Target, signal peptidase I from Actinoplanes: MSWSASTAPPVDSRGRRVPAVLRECWAAIFRRRWVAVVDGRSMEPTLSEGDRLLIRRCAPAGVRRGDIVVAREPLSTLPGRLVVKRAVAVPGDPVPPRLGLAGDVVPEGALVVLGDNPDQSRDSRDFGYLPASHLLGVAVRTLIT

Starting binder, an 84-residue minibinder: SPEKQAEIDSILAEFADQFKKKGYKSVEVKKVVLKSGKTLYVFILDGKKQEVVDLVPNEENGEVDLNPVSPEDQEEALRIAAAQ

Here is the predicted structure of the unmutated complex.
């Protein structure tokens, strides 16, 4: 997984500058955004392997039902192993049926995530709740290549 | 486009959050269209301090750039924002 910067330079071709306060805010905003490259087929047909996603860091409370999220893979010991899934239920939502999850309501600190391509996805059908502590961010949009 | 405006609106909300983290209690943003047709955003901080922001979509990679604002455009933007 990689990320990149796209900030404009601080000075245009005529030597004009972006004020320091705005550059500081921009840098902080930029650190909250990064690019993920889709690896695998779990989100087909919505996302294809190689698609570039603009991801915004957010707290778990910032995840809305239906968002595409990037998170550390549950039960993986490999550093940097990430998953891209759809948050189909967030805390306070009814637990979707037929997932074998305990309880009737998604608890605080947990998400229910599913790939859009069930035949190629290891997700909450397999590992249950995604711990909110694994969340890295939400997809803002796909970048055109 | 609606998608590009939604991304810009998200960035504006993040700017507002950053201003609040810097200690401003009141953060207002106004969208301003100059005579040239250029769109700028004016932040009003604690009802007094003003910052003019130029966010330009990058069509090549779909990102948004932060550009410098000329003194002339800044003056026009502030005048228009004050009238709103």
């Amino acid at each position: 997984m990689s990320w990149s910067a796209s900030t404009a330079p601080p000075v245009d071709s005529r030597g004009r500058r972006v004020p320091a306060v705005l550059r500081e805010c921009w840098a902080a905003i930029f650190r909250r955004r990064w690019v993920a490259v889709v690896d695998g087929r779990s989100m087909e047909p919505t996302l294809s392997e190689g698609d570039r996603l603009l991801i915004r860091r957010c707290a778990p409370a910032g995840v809305r039902r239906g968002d595409i999220v990037v998170a550390r893979e549950p039960l993986s010991t490999l550093p940097g192993r990430l998953v891209v899934k759809r948050a189909v239920a967030v805390p306070g939502d009814p637990v979707p049926p037929r997932l074998g999850l305990a309880g009737d309501v998604v608890p605080e600190g947990a998400l229910v995530v599913l790939g859009d391509n069930p035949d190629q996805s290891r997700d909450s059908r397999d590992f249950g709740y995604l711990p909110a502590s694994h969340l890295l961010g939400v997809a803002v949009r796909t970048l055109i290549t | 486009s609606p998608e590009k405006q939604a991304e810009i609106d998200s960035i504006l909300a993040e700017f507002a959050d950053q201003f609040k983290k810097k200690g401003y209690k009141s953060v207002e943003v106004k969208k301003v269209v100059l005579k040239s047709g250029k769109t700028l955003y004016v932040f009003i901080l604690d009802g007094k301090k003003q910052e003019v922001v130029d966010l330009v979509p990058n069509e090549e990679n779909g990102e948004v750039d932060l550009n410098p604002v000329s003194p002339e455009d800044q003056e026009e933007a502030l005048r228009i924002a004050a009238a709103q």

The site centers on a largely hydrophobic target helix bearing Val21, Leu22, Cys25, Trp26 and Ile29, with the target's Arg32, Arg33, Arg56 and Arg141 nearby. The binder meets it mainly with its first helix and its third and fourth strands.

All structures and binding outcomes here are predictions from computed models, not measurements. Every mutation is made in the binder, and each mutant is compared with the reference, the best design so far.

## Mutant 1

How should Glu51 to Asp with Asp65 to Gln rank against the reference?

Result: About level in predicted binding, so the starting design remains the reference. The shorter Asp51 keeps target Leu22 but loses Val21, while position 65 only grazes the target either way.

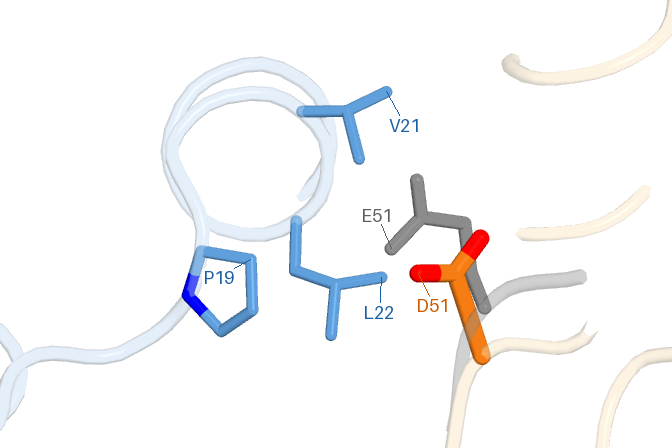
Glu51 to Asp near target Pro19, Val21 and Leu22, with the old side chain gray, the new orange and target residues blue. Each close-up shows one of several predicted models, with close polar atoms joined by dashes; a bond that most other predictions lack is treated as absent in the text.

## Mutant 2

Does Lys4 to Ile with Ser10 to Asp improve affinity?

Result: Yes, predicted affinity improves greatly, and this becomes the reference. Ile4 removes a positive charge beside target Arg141. Asp10 replaces a hydrogen bond to target Arg33 with a salt bridge to Arg56, and binder Ile11 gains packing on target Ile29. Both mutations plausibly suit this arginine-rich patch, though their effects cannot be separated.

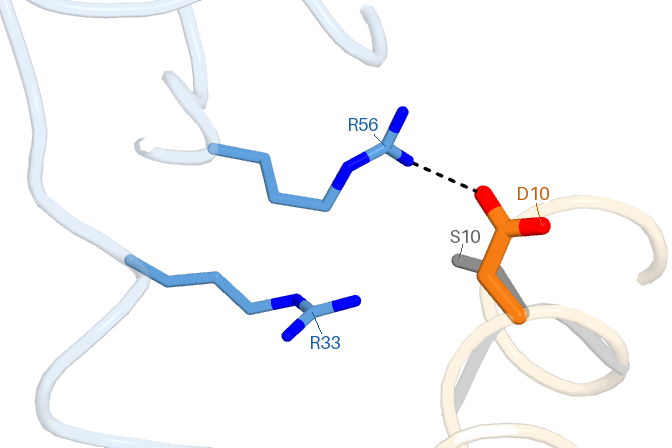
Ser10 to Asp, with target Arg33 and Arg56.

## Mutant 3

What do Ile11 to Asp, Glu51 to Ile and Asp65 to Tyr do to the interaction?

Result: They loosen it greatly in the prediction, leaving no reliable pose. Ile11 rests on target Trp26 and Ile29 in the reference, so burying a charge there is a likely, though unisolated, cause.

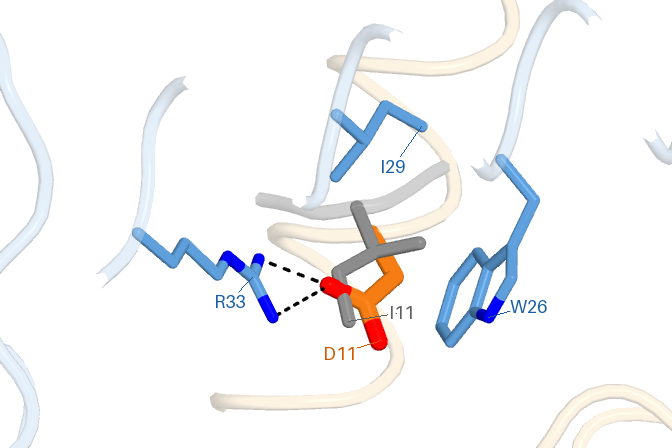
Ile11 to Asp, with target Trp26, Ile29 and Arg33.

## Mutant 4

Does Val53 to Met with Asn61 to His gain or lose affinity?

Result: It loses predicted affinity. Met53 still lies against target Leu22, but His61 gives up the backbone hydrogen bond that Asn61 makes to target Arg52. That loss or the longer side chain at 53 could be responsible.

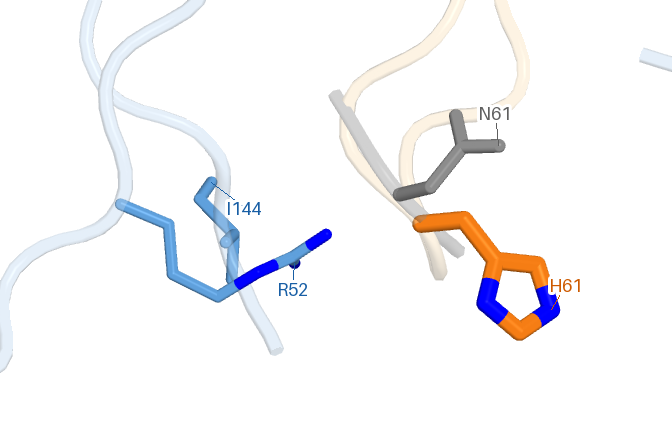
Asn61 to His, with target Arg52 and Ile144.

## Mutant 5

True or false: Ile4 to Trp boosts affinity.

Result: False; predicted affinity goes down. Trp4 packs against target Arg141, which Ile4 only brushes, but binder Glu7 loses target Leu54 and binder Ile11 loses target Ile29. The large ring may unsettle the helix's packing farther along.

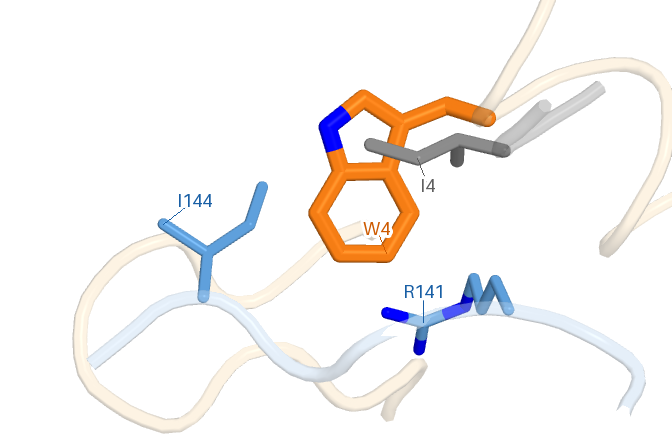
Ile4 to Trp, with target Arg141 and Ile144.

## Mutant 6

Do Glu3 to Met, Phe15 to Trp and Glu51 to Leu help or hurt?

Result: They hurt predicted binding badly, and no dependable pose emerges. Phe15 nestles among target Leu22, Cys25, Trp26 and Ile29, where tryptophan may not fit. Removing the acid beside target Arg141 or changing position 51 could also contribute.

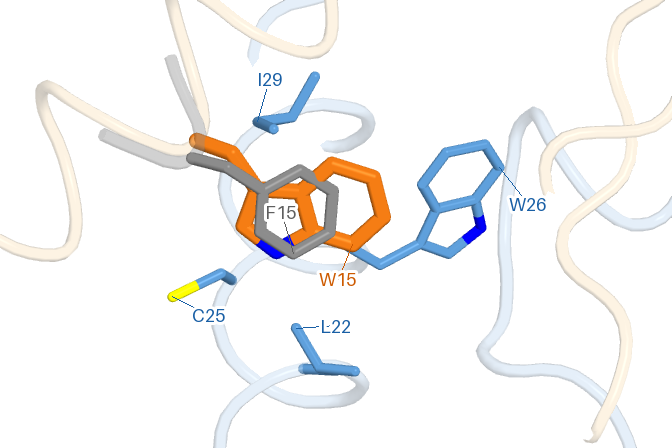
Phe15 to Trp, with target Leu22, Cys25, Trp26 and Ile29.

## Mutant 7

Where does Phe15 to Met with Glu60 to Asp rank?

Result: Level with the reference in the model, so it is not kept. Met15 retains only target Ile29 from the phenylalanine's contacts, and position 60 stays peripheral. The contacts do not explain why the lost packing costs so little.

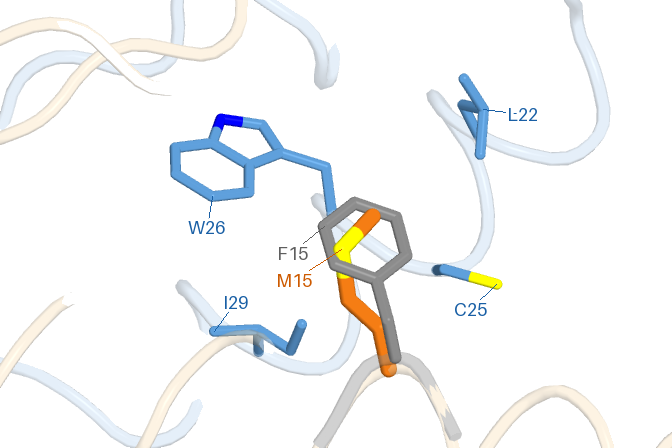
Phe15 to Met, with target Leu22, Cys25, Trp26 and Ile29.

## Mutant 8

Is affinity improved by Glu7 to Arg, Glu14 to Gln and Asn61 to Glu?

Result: No, predicted affinity drops steeply, with no credible pose. In the reference, Glu7 pairs with target Arg33, and Glu14 with Arg32 and Arg33. Reversing one charge and neutralizing the other probably spoils that match, although position 61 changes too.

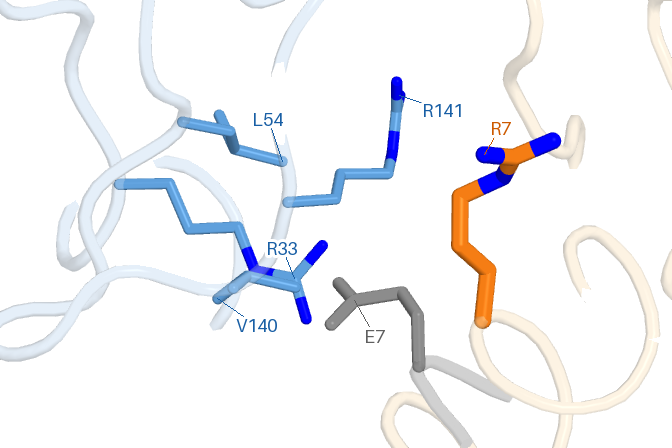
Glu7 to Arg, with target Arg33, Leu54, Val140 and Arg141.

## Mutant 9

What does Lys22 to Tyr do to the interaction?

Result: It tightens the modeled interaction and becomes the reference. Tyr22 keeps target Val21 while giving up Cys25 and a salt bridge to Glu24, and binder Glu7 switches from target Arg33 to Arg141. An uncharged side chain may suit Val21 better, but the contacts alone do not explain the gain.

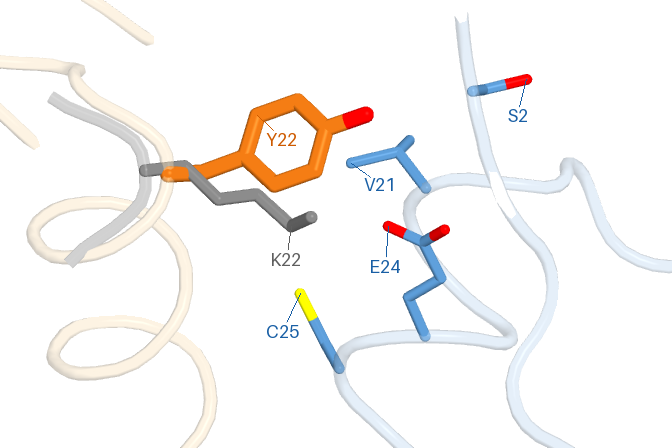
Lys22 to Tyr, with target Val21, Glu24 and Cys25.

## Mutant 10

Is affinity gained or lost with Val53 to Leu?

Result: Much predicted affinity is lost. Leu53 still meets target Leu22, but binder Phe19 loses target Cys25 and binder Glu51 loses target Val21. The extra length may push the target helix away, which would also fit the earlier methionine mutant.

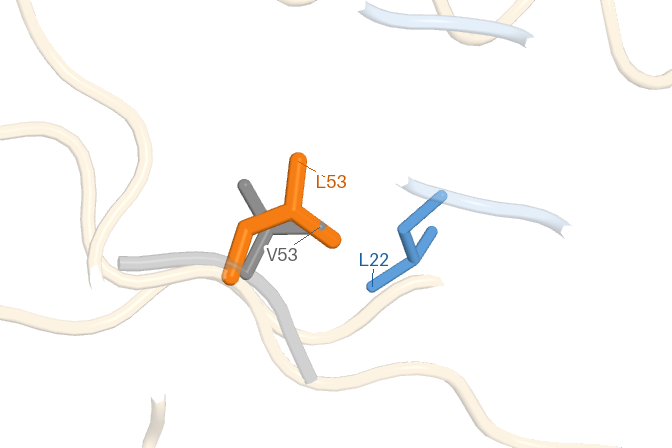
Val53 to Leu, with target Leu22.

## Mutant 11

True or false: Glu63 to Ala, Leu66 to Met and Arg79 to Lys together raise affinity.

Result: True, predicted affinity goes up, and all three enter the reference. Ala63 adds target Leu54 to the existing Leu143 contact, and binder Asn61 now reaches Leu143 too. Met66 keeps target Leu22 and Trp26 but drops Val18, while position 79 makes no lasting contact. A small nonpolar residue between leucines is a plausible benefit, though it is not tested alone.

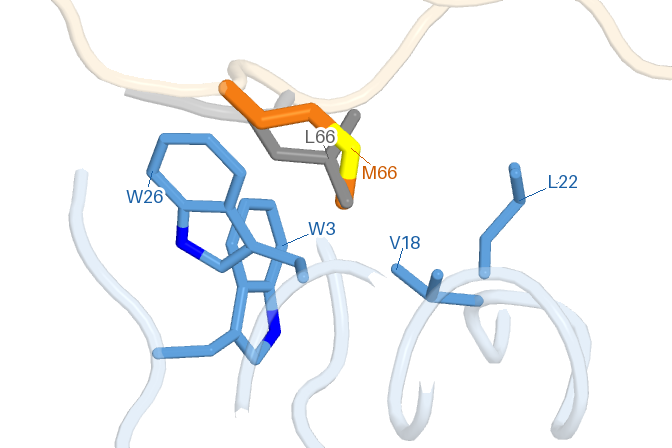
Leu66 to Met, with target Val18, Leu22 and Trp26.

## Mutant 12

Does Phe15 to Tyr help or hurt?

Result: It hurts predicted binding severely. The pose moves, and Tyr15 keeps target Ile29 but loses Cys25 and Trp26. Since the nonpolar Met15 is tolerated with similarly sparse contacts, the added hydroxyl's polarity or bulk is the likelier problem.

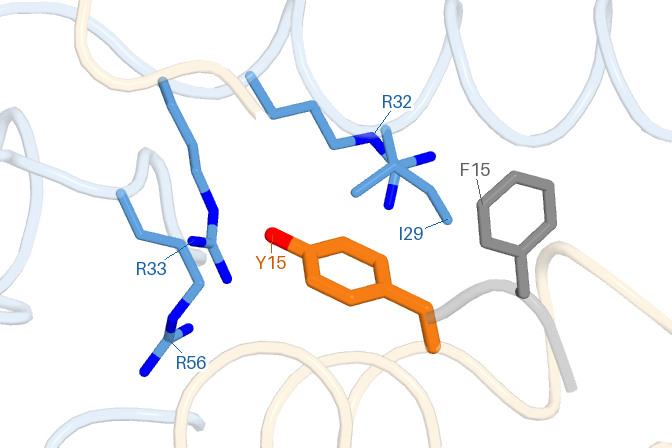
Phe15 to Tyr, with the old binder laid onto the new pose and target Ile29, Arg32, Arg33 and Arg56.

## Mutant 13

How does Phe15 to Leu with Ala63 to Tyr rank?

Result: Far below the reference in predicted binding. Leu15 loses target Trp26, while Tyr63 trades target Leu143 for Phe30 and Val35. Binder Ile11 also loses target Ile29. The ring at 63 may wedge the surfaces apart, but either mutation could be to blame.

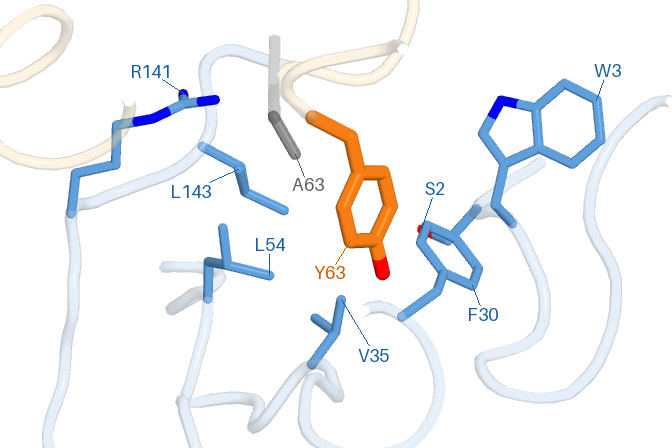
Ala63 to Tyr, with target Phe30, Val35, Leu54 and Leu143.

## Mutant 14

Does Ile11 to Gln improve affinity?

Result: No, predicted affinity falls sharply. Gln11 touches the same target Trp26 and Ile29, but binder Ala63 loses target Leu54 and binder Glu7 loses target Val140. A polar amide probably suits this hydrophobic spot poorly, consistent with the earlier aspartate mutant.

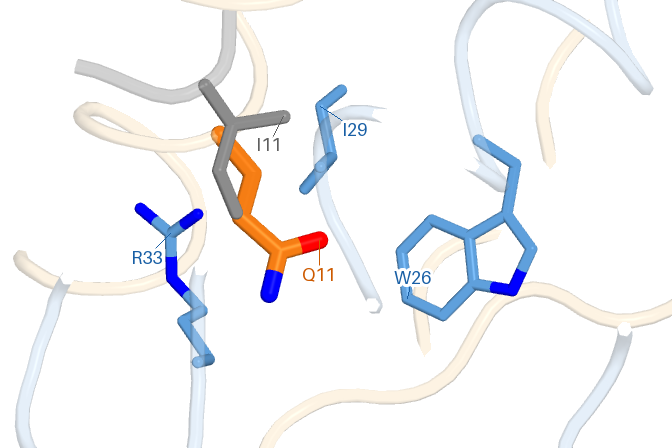
Ile11 to Gln, with target Trp26, Ile29 and Arg33.

## Mutant 15

What effect does Tyr22 to Leu have on the interaction?

Result: Nothing notable; the modeled interaction holds, and Tyr22 stays. Leu22 only skims target Val21 and Cys25, while binder Phe15 regains target Leu22. An aromatic ring appears unnecessary here.

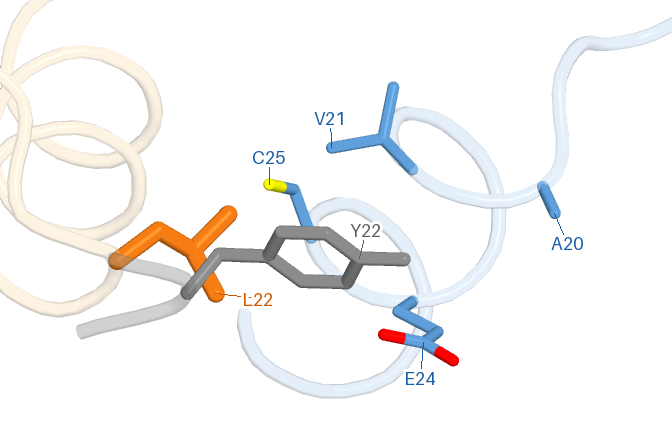
Tyr22 to Leu, with target Val21, Glu24 and Cys25.

## Mutant 16

Does the mutant with Glu3 to Phe, Glu7 to Gln and Val53 to Leu gain or lose affinity?

Result: It loses predicted affinity heavily and has no trustworthy pose. Both glutamates contact target Arg141 in the reference, Glu7 through a salt bridge. Leu53 is already very costly alone, however, so their role remains uncertain.

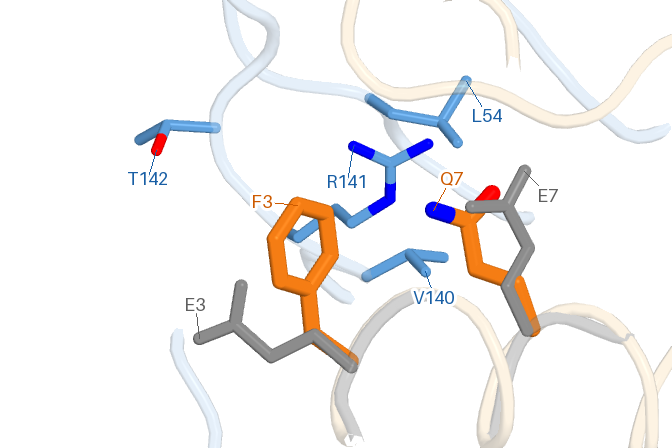
Glu7 to Gln and Glu3 to Phe, laid onto the earlier design's pose, with target Leu54, Val140 and Arg141.

## Mutant 17

True or false: Tyr24 to Glu with Glu72 to Arg boosts affinity.

Result: False; predicted affinity plunges. The pose changes, although position 24 has no stable target contact and Glu72 merely grazes target Arg14. Arg72 might be repelled by that arginine, but the contacts explain little.

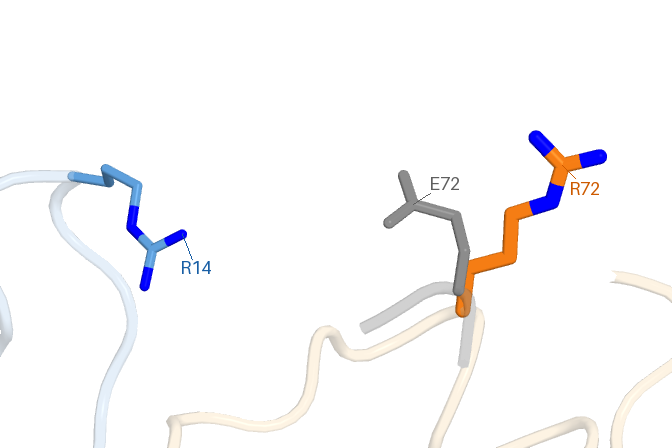
Glu72 to Arg, with target Arg14.

## Mutant 18

Do Glu14 to Gln, Asn67 to Phe and Ser70 to Arg help or hurt?

Result: They hurt predicted binding greatly. Gln14 replaces salt bridges to target Arg32 and Arg33 with a hydrogen bond to Arg32. Arg70 brings positive charge against target Arg16, and Phe67 scarcely reaches target Val18. Poorer charge matching is a reasonable inference, with no single mutation isolated.

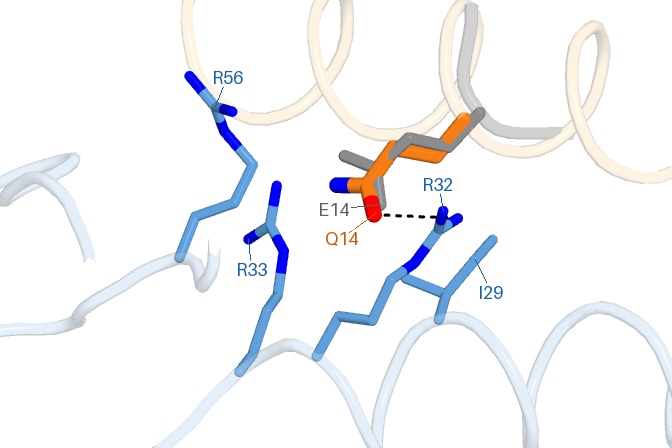
Glu14 to Gln, with target Ile29, Arg32, Arg33 and Arg56.

## What this target wants

The best design is mutant 11, predicted to bind far better than the start. It carries Lys4 to Ile, Ser10 to Asp, Lys22 to Tyr, Glu63 to Ala, Leu66 to Met and Arg79 to Lys.

Final binder: SPEIQAEIDDILAEFADQFKKYGYKSVEVKKVVLKSGKTLYVFILDGKKQEVVDLVPNEENGAVDMNPVSPEDQEEALKIAAAQ

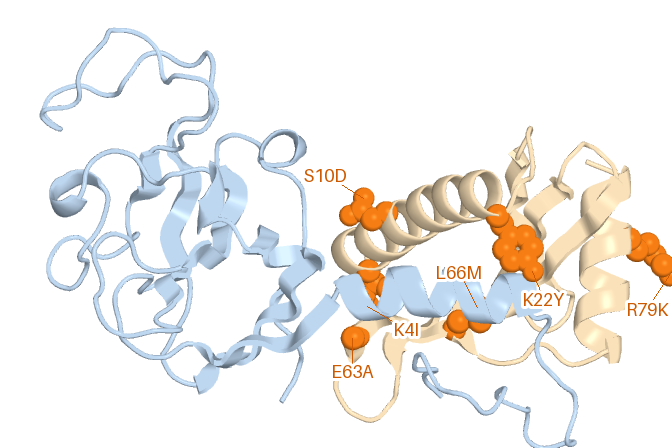
The final complex, with the target pale blue, the binder pale orange and side chains that differ from the start as orange spheres.

The predictions favor nonpolar packing along the target helix: binder Ile11 and Phe15 against target Trp26 and Ile29, binder Phe19 and Tyr22 against target Val21, and binder Val53 and Met66 against target Leu22. Leucine serves about equally at 22, and methionine appears tolerated at 15. Binder Ala63 offers a small side chain to target Leu54 and Leu143.

Around this core, the models favor acids facing the target's arginines: binder Glu7 at Arg141, Asp10 at Arg56, and Glu14 at Arg32 and Arg33, though this evidence comes from combined mutations.

The predictions most clearly disfavor polar groups at binder positions 11 and 15, a longer side chain at 53 and tryptophan at 4. More tentatively, they argue against bulk at 63 and positive charge near the target's arginines.